Student: How does a nanobody grip a surface rich in acidic and polar side chains, which are already comfortable in water? The target is the phosphoserine phosphatase SerB from Lactobacillales, possibly just one domain of it.

Target: MKKVKGLLVMDVDSTLIMEEGIDLLGEEAGVGEQVASITERAMRGELDFEEALRERVALLKGLPETVLDTILGRIHFTPGAKELVAELHKRGYKVAVVSGGFHQTVDILAERLNLDYVKANHLEIINGKLTGRVLGE

Starting nanobody: EVQLVESGGGQVETGGSLRLSCQASGSTLSSYIMAWFRQRPGKEREFVATIFRLNNITTYGSSVKGRFTISRDNAKSTVYLQMNSLKPEDTAVYYCYAYGLRSSSWGQGTQVTVSS

Co-folded model of the target and the binder:
């Protein structure tokens, strides 16, 4: 029986996929410039990362949840991503990813890549619409 | 348009166990990633556990890992949450949540109360 050699932790958004989920959502909602402004304020130290996340997600209030399927169609795996994960598994590693994106999209991508663990944010969706909030943990 | 109904909540003493069930109807359970969330008194809903559609991957919130187990039975259209070693901090309304490519749905919730 092969033992698991370790757990590799990587960032989905820069390693396994080519797009940023919050940017795609901002574009679909028509608030891309506002999203960029909040990101810039956070980089200047005017907001911490959690505040910036909450402010950017607030701009998405009212967006229909079907937009998540739309942006999934716009997300592309980095060339070789599936092969990388398969090779790591063959070598006895489990693969975990951390994402600044949202479980509603990232979990579907994780199934397609056969990932072992996902940590991301949860969008709150009620009655088919984004509420503009993230759920806890 | 899946419809979710939770059951199995109730009152239990610290250290006890409960098994929650979530019955799905109106759509095929196997089409959805399934999760449990909970809302503790005065708090926002928080993540408890997820089980993926296509493989055996499950994930857990840090406060419940090692104590809670999510599982699914697609033939019975049911998702379960086995809760062991319960603590007063686990007192909450527990919600079943389904999400996939086109839609998501919440159940109405079931109350779990853990007494000291």
């Amino acid at each position: 029986m092969k033992k698991v050699k370790g757990l590799l932790v990587m960032d989905v958004d820069s390693t396994l996929i080519m797009e940023e989920g919050i940017d795609l959502l901002g574009e679909e909602a028509g608030v891309g410039e506002q999203v960029a402004s909040i990101t810039e304020r956070a980089m200047r130290g005017e907001l911490d990362f959690e505040e910036a996340l909450r402010e950017r997600v607030a701009l998405l209030k009212g967006l229909p949840e079907t937009v998540l399927d739309t942006i999934l169609g716009r997300i592309h795996f980095t060339p070789g991503a599936k092969e990388l994960v398969a090779e790591l598994h063959k070598r006895g590693y489990k693969v975990a990813v951390v994402s600044g994106g949202f479980h509603q999209t990232v979990d579907i991508l994780a199934e397609r890549l056969n990932l072992d663990y996902v940590k991301a944010n949860h969008l709150e969706i009620i009655n088919g619409k984004l509420t503009g909030r993230v759920l806890g943990e | 348009e899946v419809q979710l109904v939770e059951s199995g909540g109730g009152q239990v003493e610290t250290g006890g166990s409960l098994r929650l069930s979530c019955q799905a109807s109106g759509s095929t359970l196997s089409s959805y990633i399934m999760a449990w969330f909970r809302q503790r008194p005065g708090k926002e809903r928080e993540f408890v556990a997820t089980i993926f559609r296509l493989n055996n991957i499950t994930t857990y919130g840090s406060s419940v890992k090692g104590r809670f187990t999510i599982s699914r039975d697609n033939a019975k259209s049911t998702v379960y949450l086995q809760m062991n070693s319960l603590k007063p901090e686990d007192t909450a309304v527990y919600y079943c949540y389904a999400y996939g490519l086109r839609s998501s749905s919440w159940g109405q919730g079931t109350q779990v109360t853990v007494s000291s």

Tutor: It has to repay the cost of displacing that water, through hydrogen bonds, charge pairing and close packing. All structures and outcomes here are computed, and none is tested by experiment. Numbering runs sequentially along each chain, without an antibody scheme. Each design is compared with the template, the best one so far.

Student: Take Y to S at position 99, in the binder's CDR3. Is that predicted to enhance affinity, reduce it or leave it alone?

Tutor: To reduce it greatly. Y99 lies against the target's helical Q104 and D107 and hydrogen-bonds to D107. With serine, no reliable bound pose emerges. Serine keeps a hydroxyl, but presumably lacks the reach and the broad packing face.

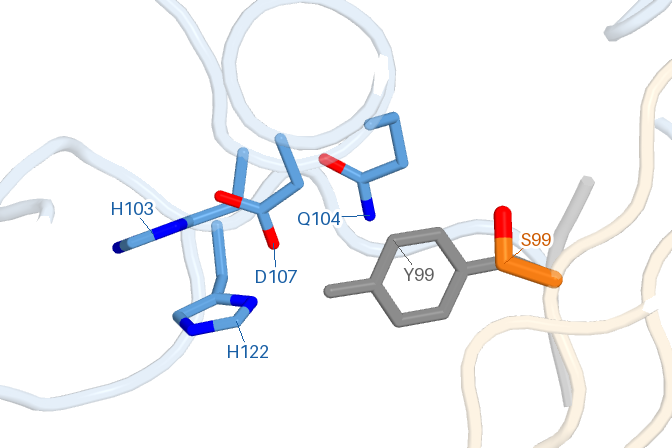
Y to S at position 99, laid onto the earlier pose near target H103, Q104, D107 and H122, with the old side chain gray, the new one orange and target residues blue. Throughout, dashed lines are the polar contacts of just the one model drawn; the text goes by what most predictions agree on, which may be fewer bonds.

Student: Do L to E at position 101 and S to Y at position 104, together in CDR3, do anything to binding?

Tutor: Yes, they weaken predicted binding sharply. Binder L101 touches target I108, and binder S104 hydrogen-bonds to target E65 through both backbone and side chain. The variant has no convincing placement. Added charge near an acidic helix or added bulk at 104 could be responsible, but the pair cannot tell us which.

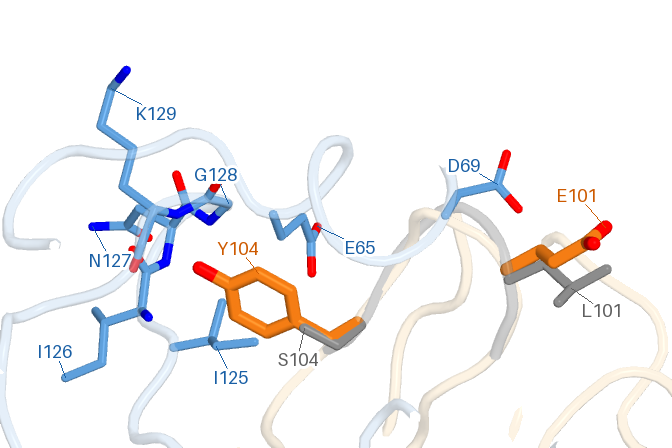
L to E at position 101 and S to Y at position 104, laid onto the earlier pose, with target E65, D69, I125 and I126 among the residues drawn.

Student: If a design with S to H at position 103 were built, would it beat the template?

Tutor: The prediction says yes, and it becomes the template. Either residue at this CDR3 position only grazes target E65, so direct contact does not explain the gain. Nearby, binder R102 now meets target T66 while L101 leaves I108, which suggests that the loop settles differently.

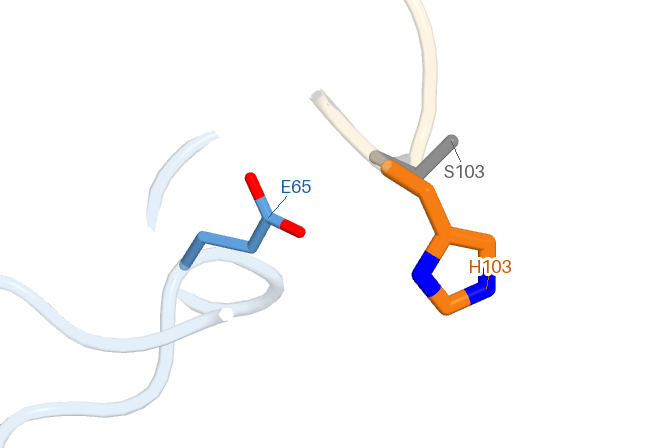
S to H at position 103, beside target E65.

Student: Does F to I at position 52, in CDR2, hurt binding?

Tutor: Yes, the predicted loss is large. The F52 ring rests on the target's D107, E111 and V118, and with isoleucine the complex is no longer modeled with confidence. Both are hydrophobic, so the flat shape probably matters: a ring can lie across the carbon portions of acidic side chains.

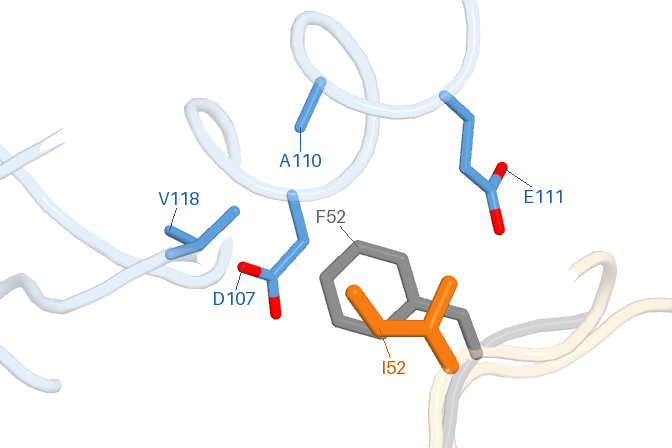
F to I at position 52, with target D107, A110, E111 and V118.

Student: What follows from I to S at position 33 together with N to S at position 55?

Tutor: Predicted binding becomes much weaker. In CDR1, I33 sits against target D107 and E111, while N55 in CDR2 hydrogen-bonds to target N114. The double variant finds no dependable pose. Both side chains shrink, and this design alone cannot divide the blame.

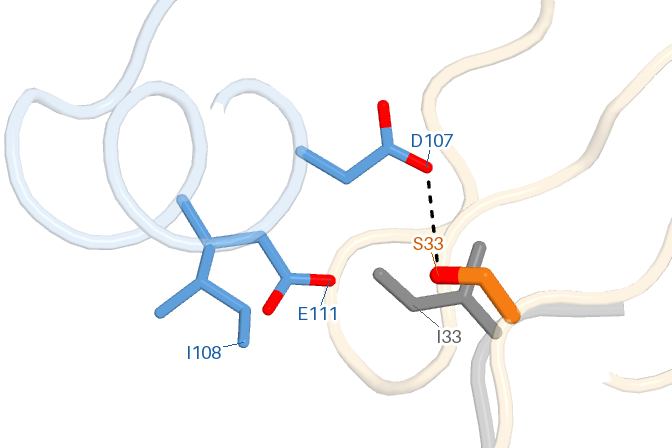
I to S at position 33, with target D107, I108 and E111.

Student: How would you classify Y to N at position 97, in CDR3?

Tutor: As strongly affinity-reducing in the model. Y97 hydrogen-bonds to target Q104, and the asparagine variant cannot be placed confidently. An amide can make hydrogen bonds too, but this one is probably too short to span the gap.

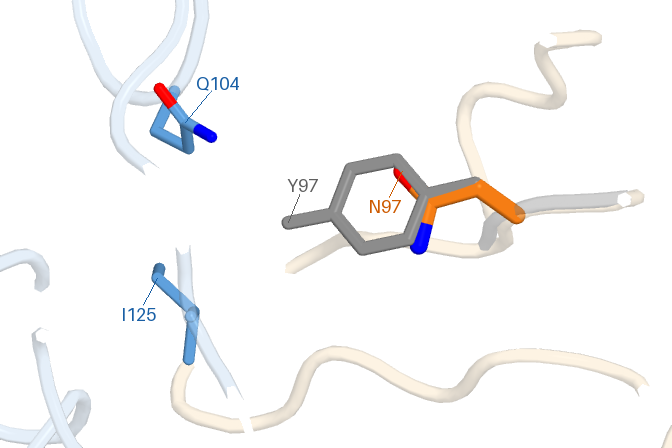
Y to N at position 97, laid onto the earlier pose near target Q104 and I125.

Student: Does I to S at position 33 do anything on its own?

Tutor: Yes, it greatly weakens predicted binding, again leaving no trustworthy pose. So this change suffices for a loss, and the effect of the change at 55 stays unknown. I33 probably supplies nonpolar bulk against target D107 and E111 that serine cannot.

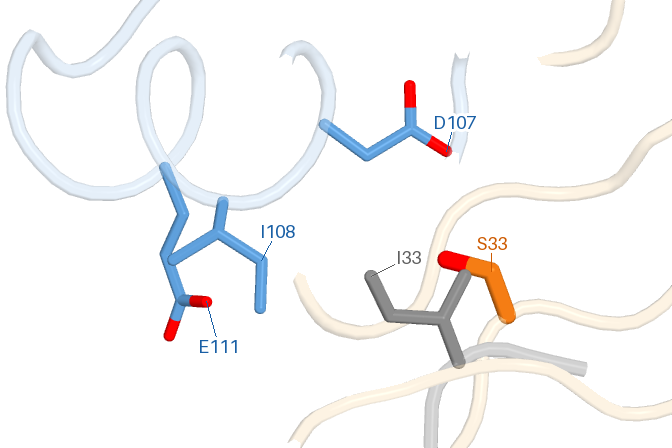
I to S at position 33 as a single change, with target D107, I108 and E111.

Student: Would a design with S to N at position 104 outdo the template?

Tutor: Probably not; it is predicted to fall far short. Serine's two hydrogen bonds to target E65 give way to an unresolved pose. Asparagine is also polar, so I infer that this spot depends on serine's small size and the position of its hydroxyl.

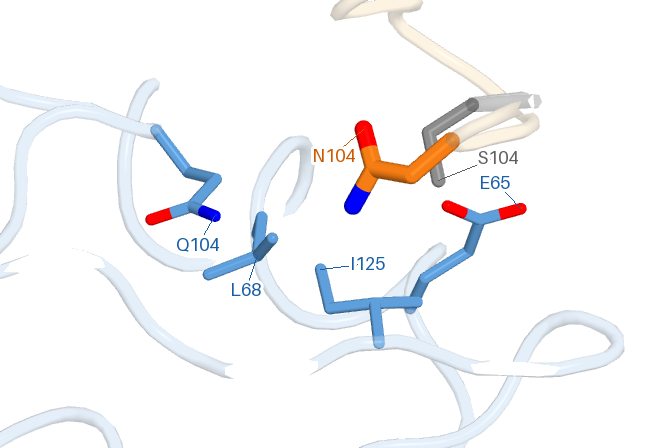
S to N at position 104, laid onto the earlier pose near target E65, L68, Q104 and I125.

Student: Does F to Y at position 52 harm binding?

Tutor: No, it is predicted to help, and it joins H103 in the template. The ring still lies on target D107 and E111, though no longer on V118, and the new hydroxyl hydrogen-bonds to D107. Keeping the ring while offering the carboxylate a donor plausibly suits this spot.

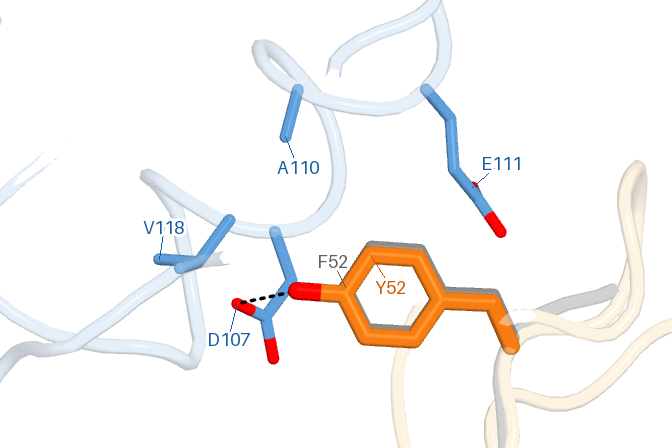
F to Y at position 52, with target D107, A110, E111 and V118.

Student: What is the consequence of S to R at position 104?

Tutor: Computed binding drops steeply. Arginine might seem a natural partner for target E65, yet serine's hydrogen bonds to it are replaced by no credible pose at all. As with asparagine, the larger side chain probably disrupts a close fit, whatever its charge.

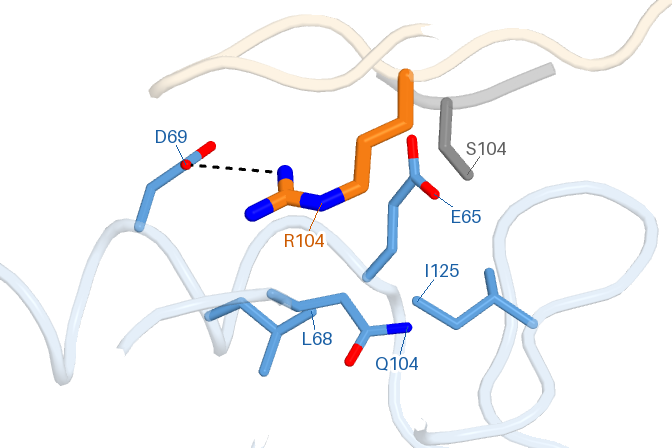
S to R at position 104, with target E65, L68, D69, Q104 and I125.

Student: Is Y to V at position 52 enhancing, reducing or neutral?

Tutor: Reducing, by a wide predicted margin. Valine touches target E111 but loses tyrosine's packing and hydrogen bond with D107. Binder I57 gains contact with target A110 and L115, and binder T59 bonds to the V118 backbone. However, I33 leaves E111, Y97 loses its bond to Q104, and Y99 stops packing on D107. The ring seems to help seat the other loops.

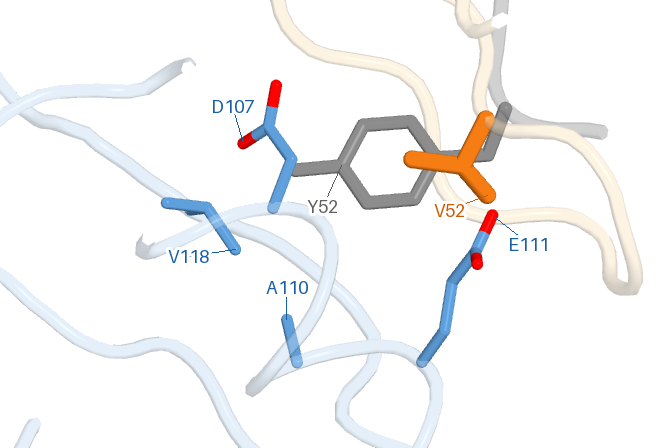
Y to V at position 52, with target D107, A110, E111 and V118.

Student: Does L to M at position 54, combined with S to R at position 104, make any difference?

Tutor: Yes, predicted binding is far weaker. The template has L54 of CDR2 against target E111 and S104 bonded to target E65, whereas the variant has no secure placement. Arginine at 104 already does this alone, so we learn only that methionine does not rescue it.

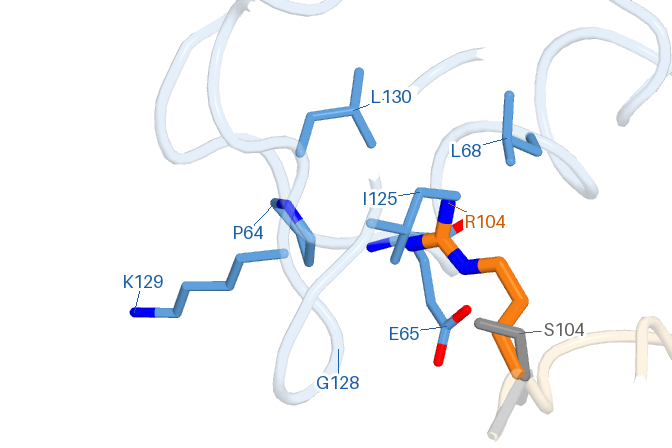
S to R at position 104, laid onto the earlier pose, with target E65, L68, I125 and L130 among the residues drawn.

Student: Suppose L to K at position 54 and I to L at position 57 were built together. Would that beat the template?

Tutor: Most likely, by the prediction, and both changes carry forward. K54 trades leucine's packing on target E111 for a hydrogen bond to N114, in a target loop. L57, also in CDR2, rests on target D116 as isoleucine does. Binder I33 and Y52 lose their packing on E111, and R53 loses its backbone hydrogen bond there. Lysine may suit these polar, acidic surroundings, but neither change can be credited alone.

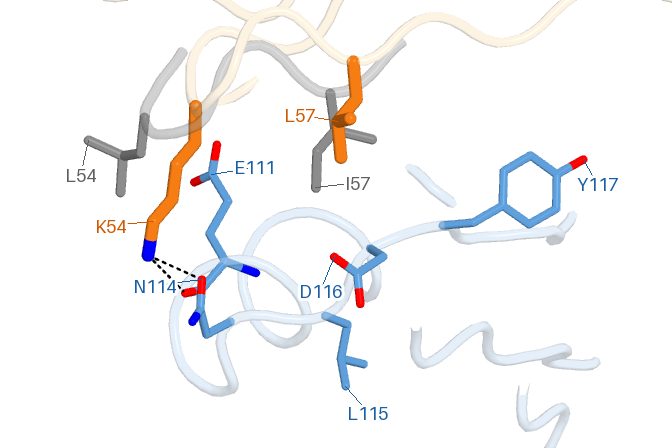
L to K at position 54 and I to L at position 57, with target E111, N114, L115, D116 and Y117.

Student: Does Y to F at position 52 hurt now?

Tutor: No, predicted binding is essentially unchanged, so the template keeps tyrosine. Here Y52 packs on target D107 without the earlier hydrogen bond, while phenylalanine covers both D107 and E111. Binder I33 and R53 recover their lost E111 contacts, but K54 lets go of N114. The ring appears to be the constant need, with the hydroxyl's value depending on its neighbors.

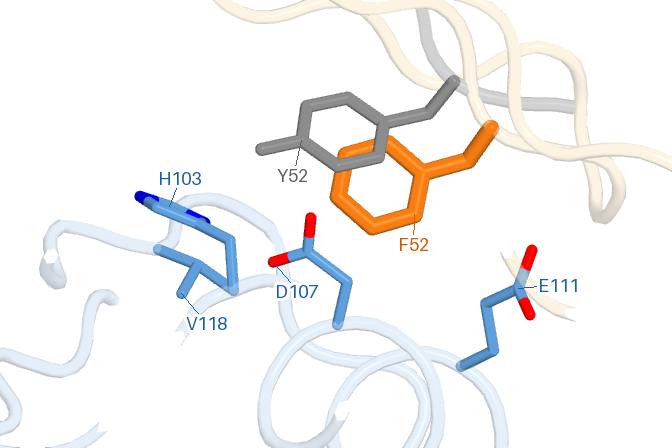
Y to F at position 52, with target H103, D107, E111 and V118.

Student: What does Y to R at position 99 do to binding?

Tutor: It becomes much weaker in the model. Tyrosine covers the target's H103, Q104 and D107 and hydrogen-bonds to D107. Arginine forms a salt bridge with D107 but packs only on Q104. Binder I33, Y52 and R53 regain contacts with E111, while Y97 loses its bond to Q104 and R102 leaves T66. Taken with the serine result, this suggests that a polar partner for D107 cannot replace the ring.

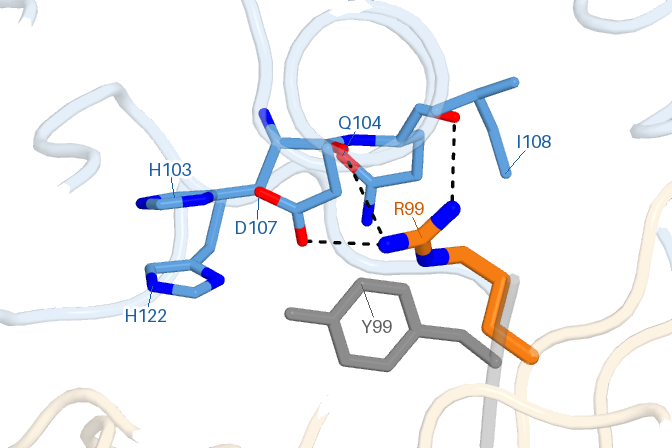
Y to R at position 99, with target H103, Q104, D107, I108 and H122.

Student: Which design comes out best overall?

Tutor: The one with Y52, K54, L57 and H103. Its predicted binding is far better than the starting nanobody's, and its interface is modeled with confidence.

Final nanobody: EVQLVESGGGQVETGGSLRLSCQASGSTLSSYIMAWFRQRPGKEREFVATIYRKNNLTTYGSSVKGRFTISRDNAKSTVYLQMNSLKPEDTAVYYCYAYGLRHSSWGQGTQVTVSS

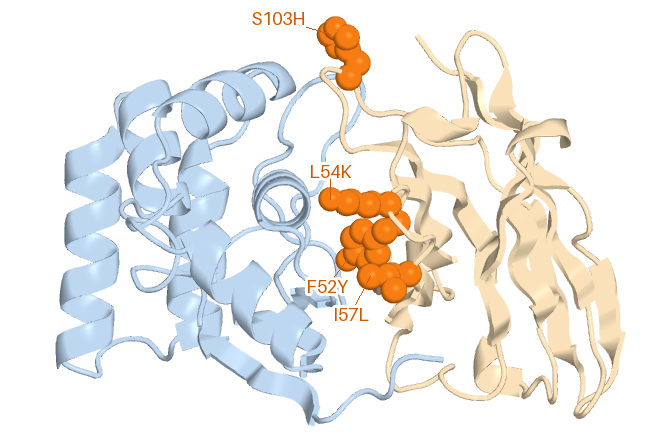
The whole final complex, with the target pale blue, the binder pale orange and the side chains that differ from the start as orange spheres.

Student: So what does this target want from a binder?

Tutor: The predictions favor rings against the helix carrying target Q104 and D107: tyrosine at binder positions 97 and 99, and tyrosine or phenylalanine at 52. They also favor isoleucine over serine at 33, a small serine at 104 to bond with target E65, histidine at 103, and K54 paired with L57 by the target's N114 and D116.

Other binder contacts in the final model are never varied, so their importance is unknown. R53, R102 and E44 form salt bridges with the target's E111, D69 and R54, respectively. Framework residues F37, F47 and W106 cover target H122 and L135, while R45 and F47 make backbone hydrogen bonds with target G136.

The predictions argue against giving up the rings, enlarging position 104, or putting arginine at 99 or 104 simply because an acid is nearby. On this surface, shape seems to count for more than opposite charge alone.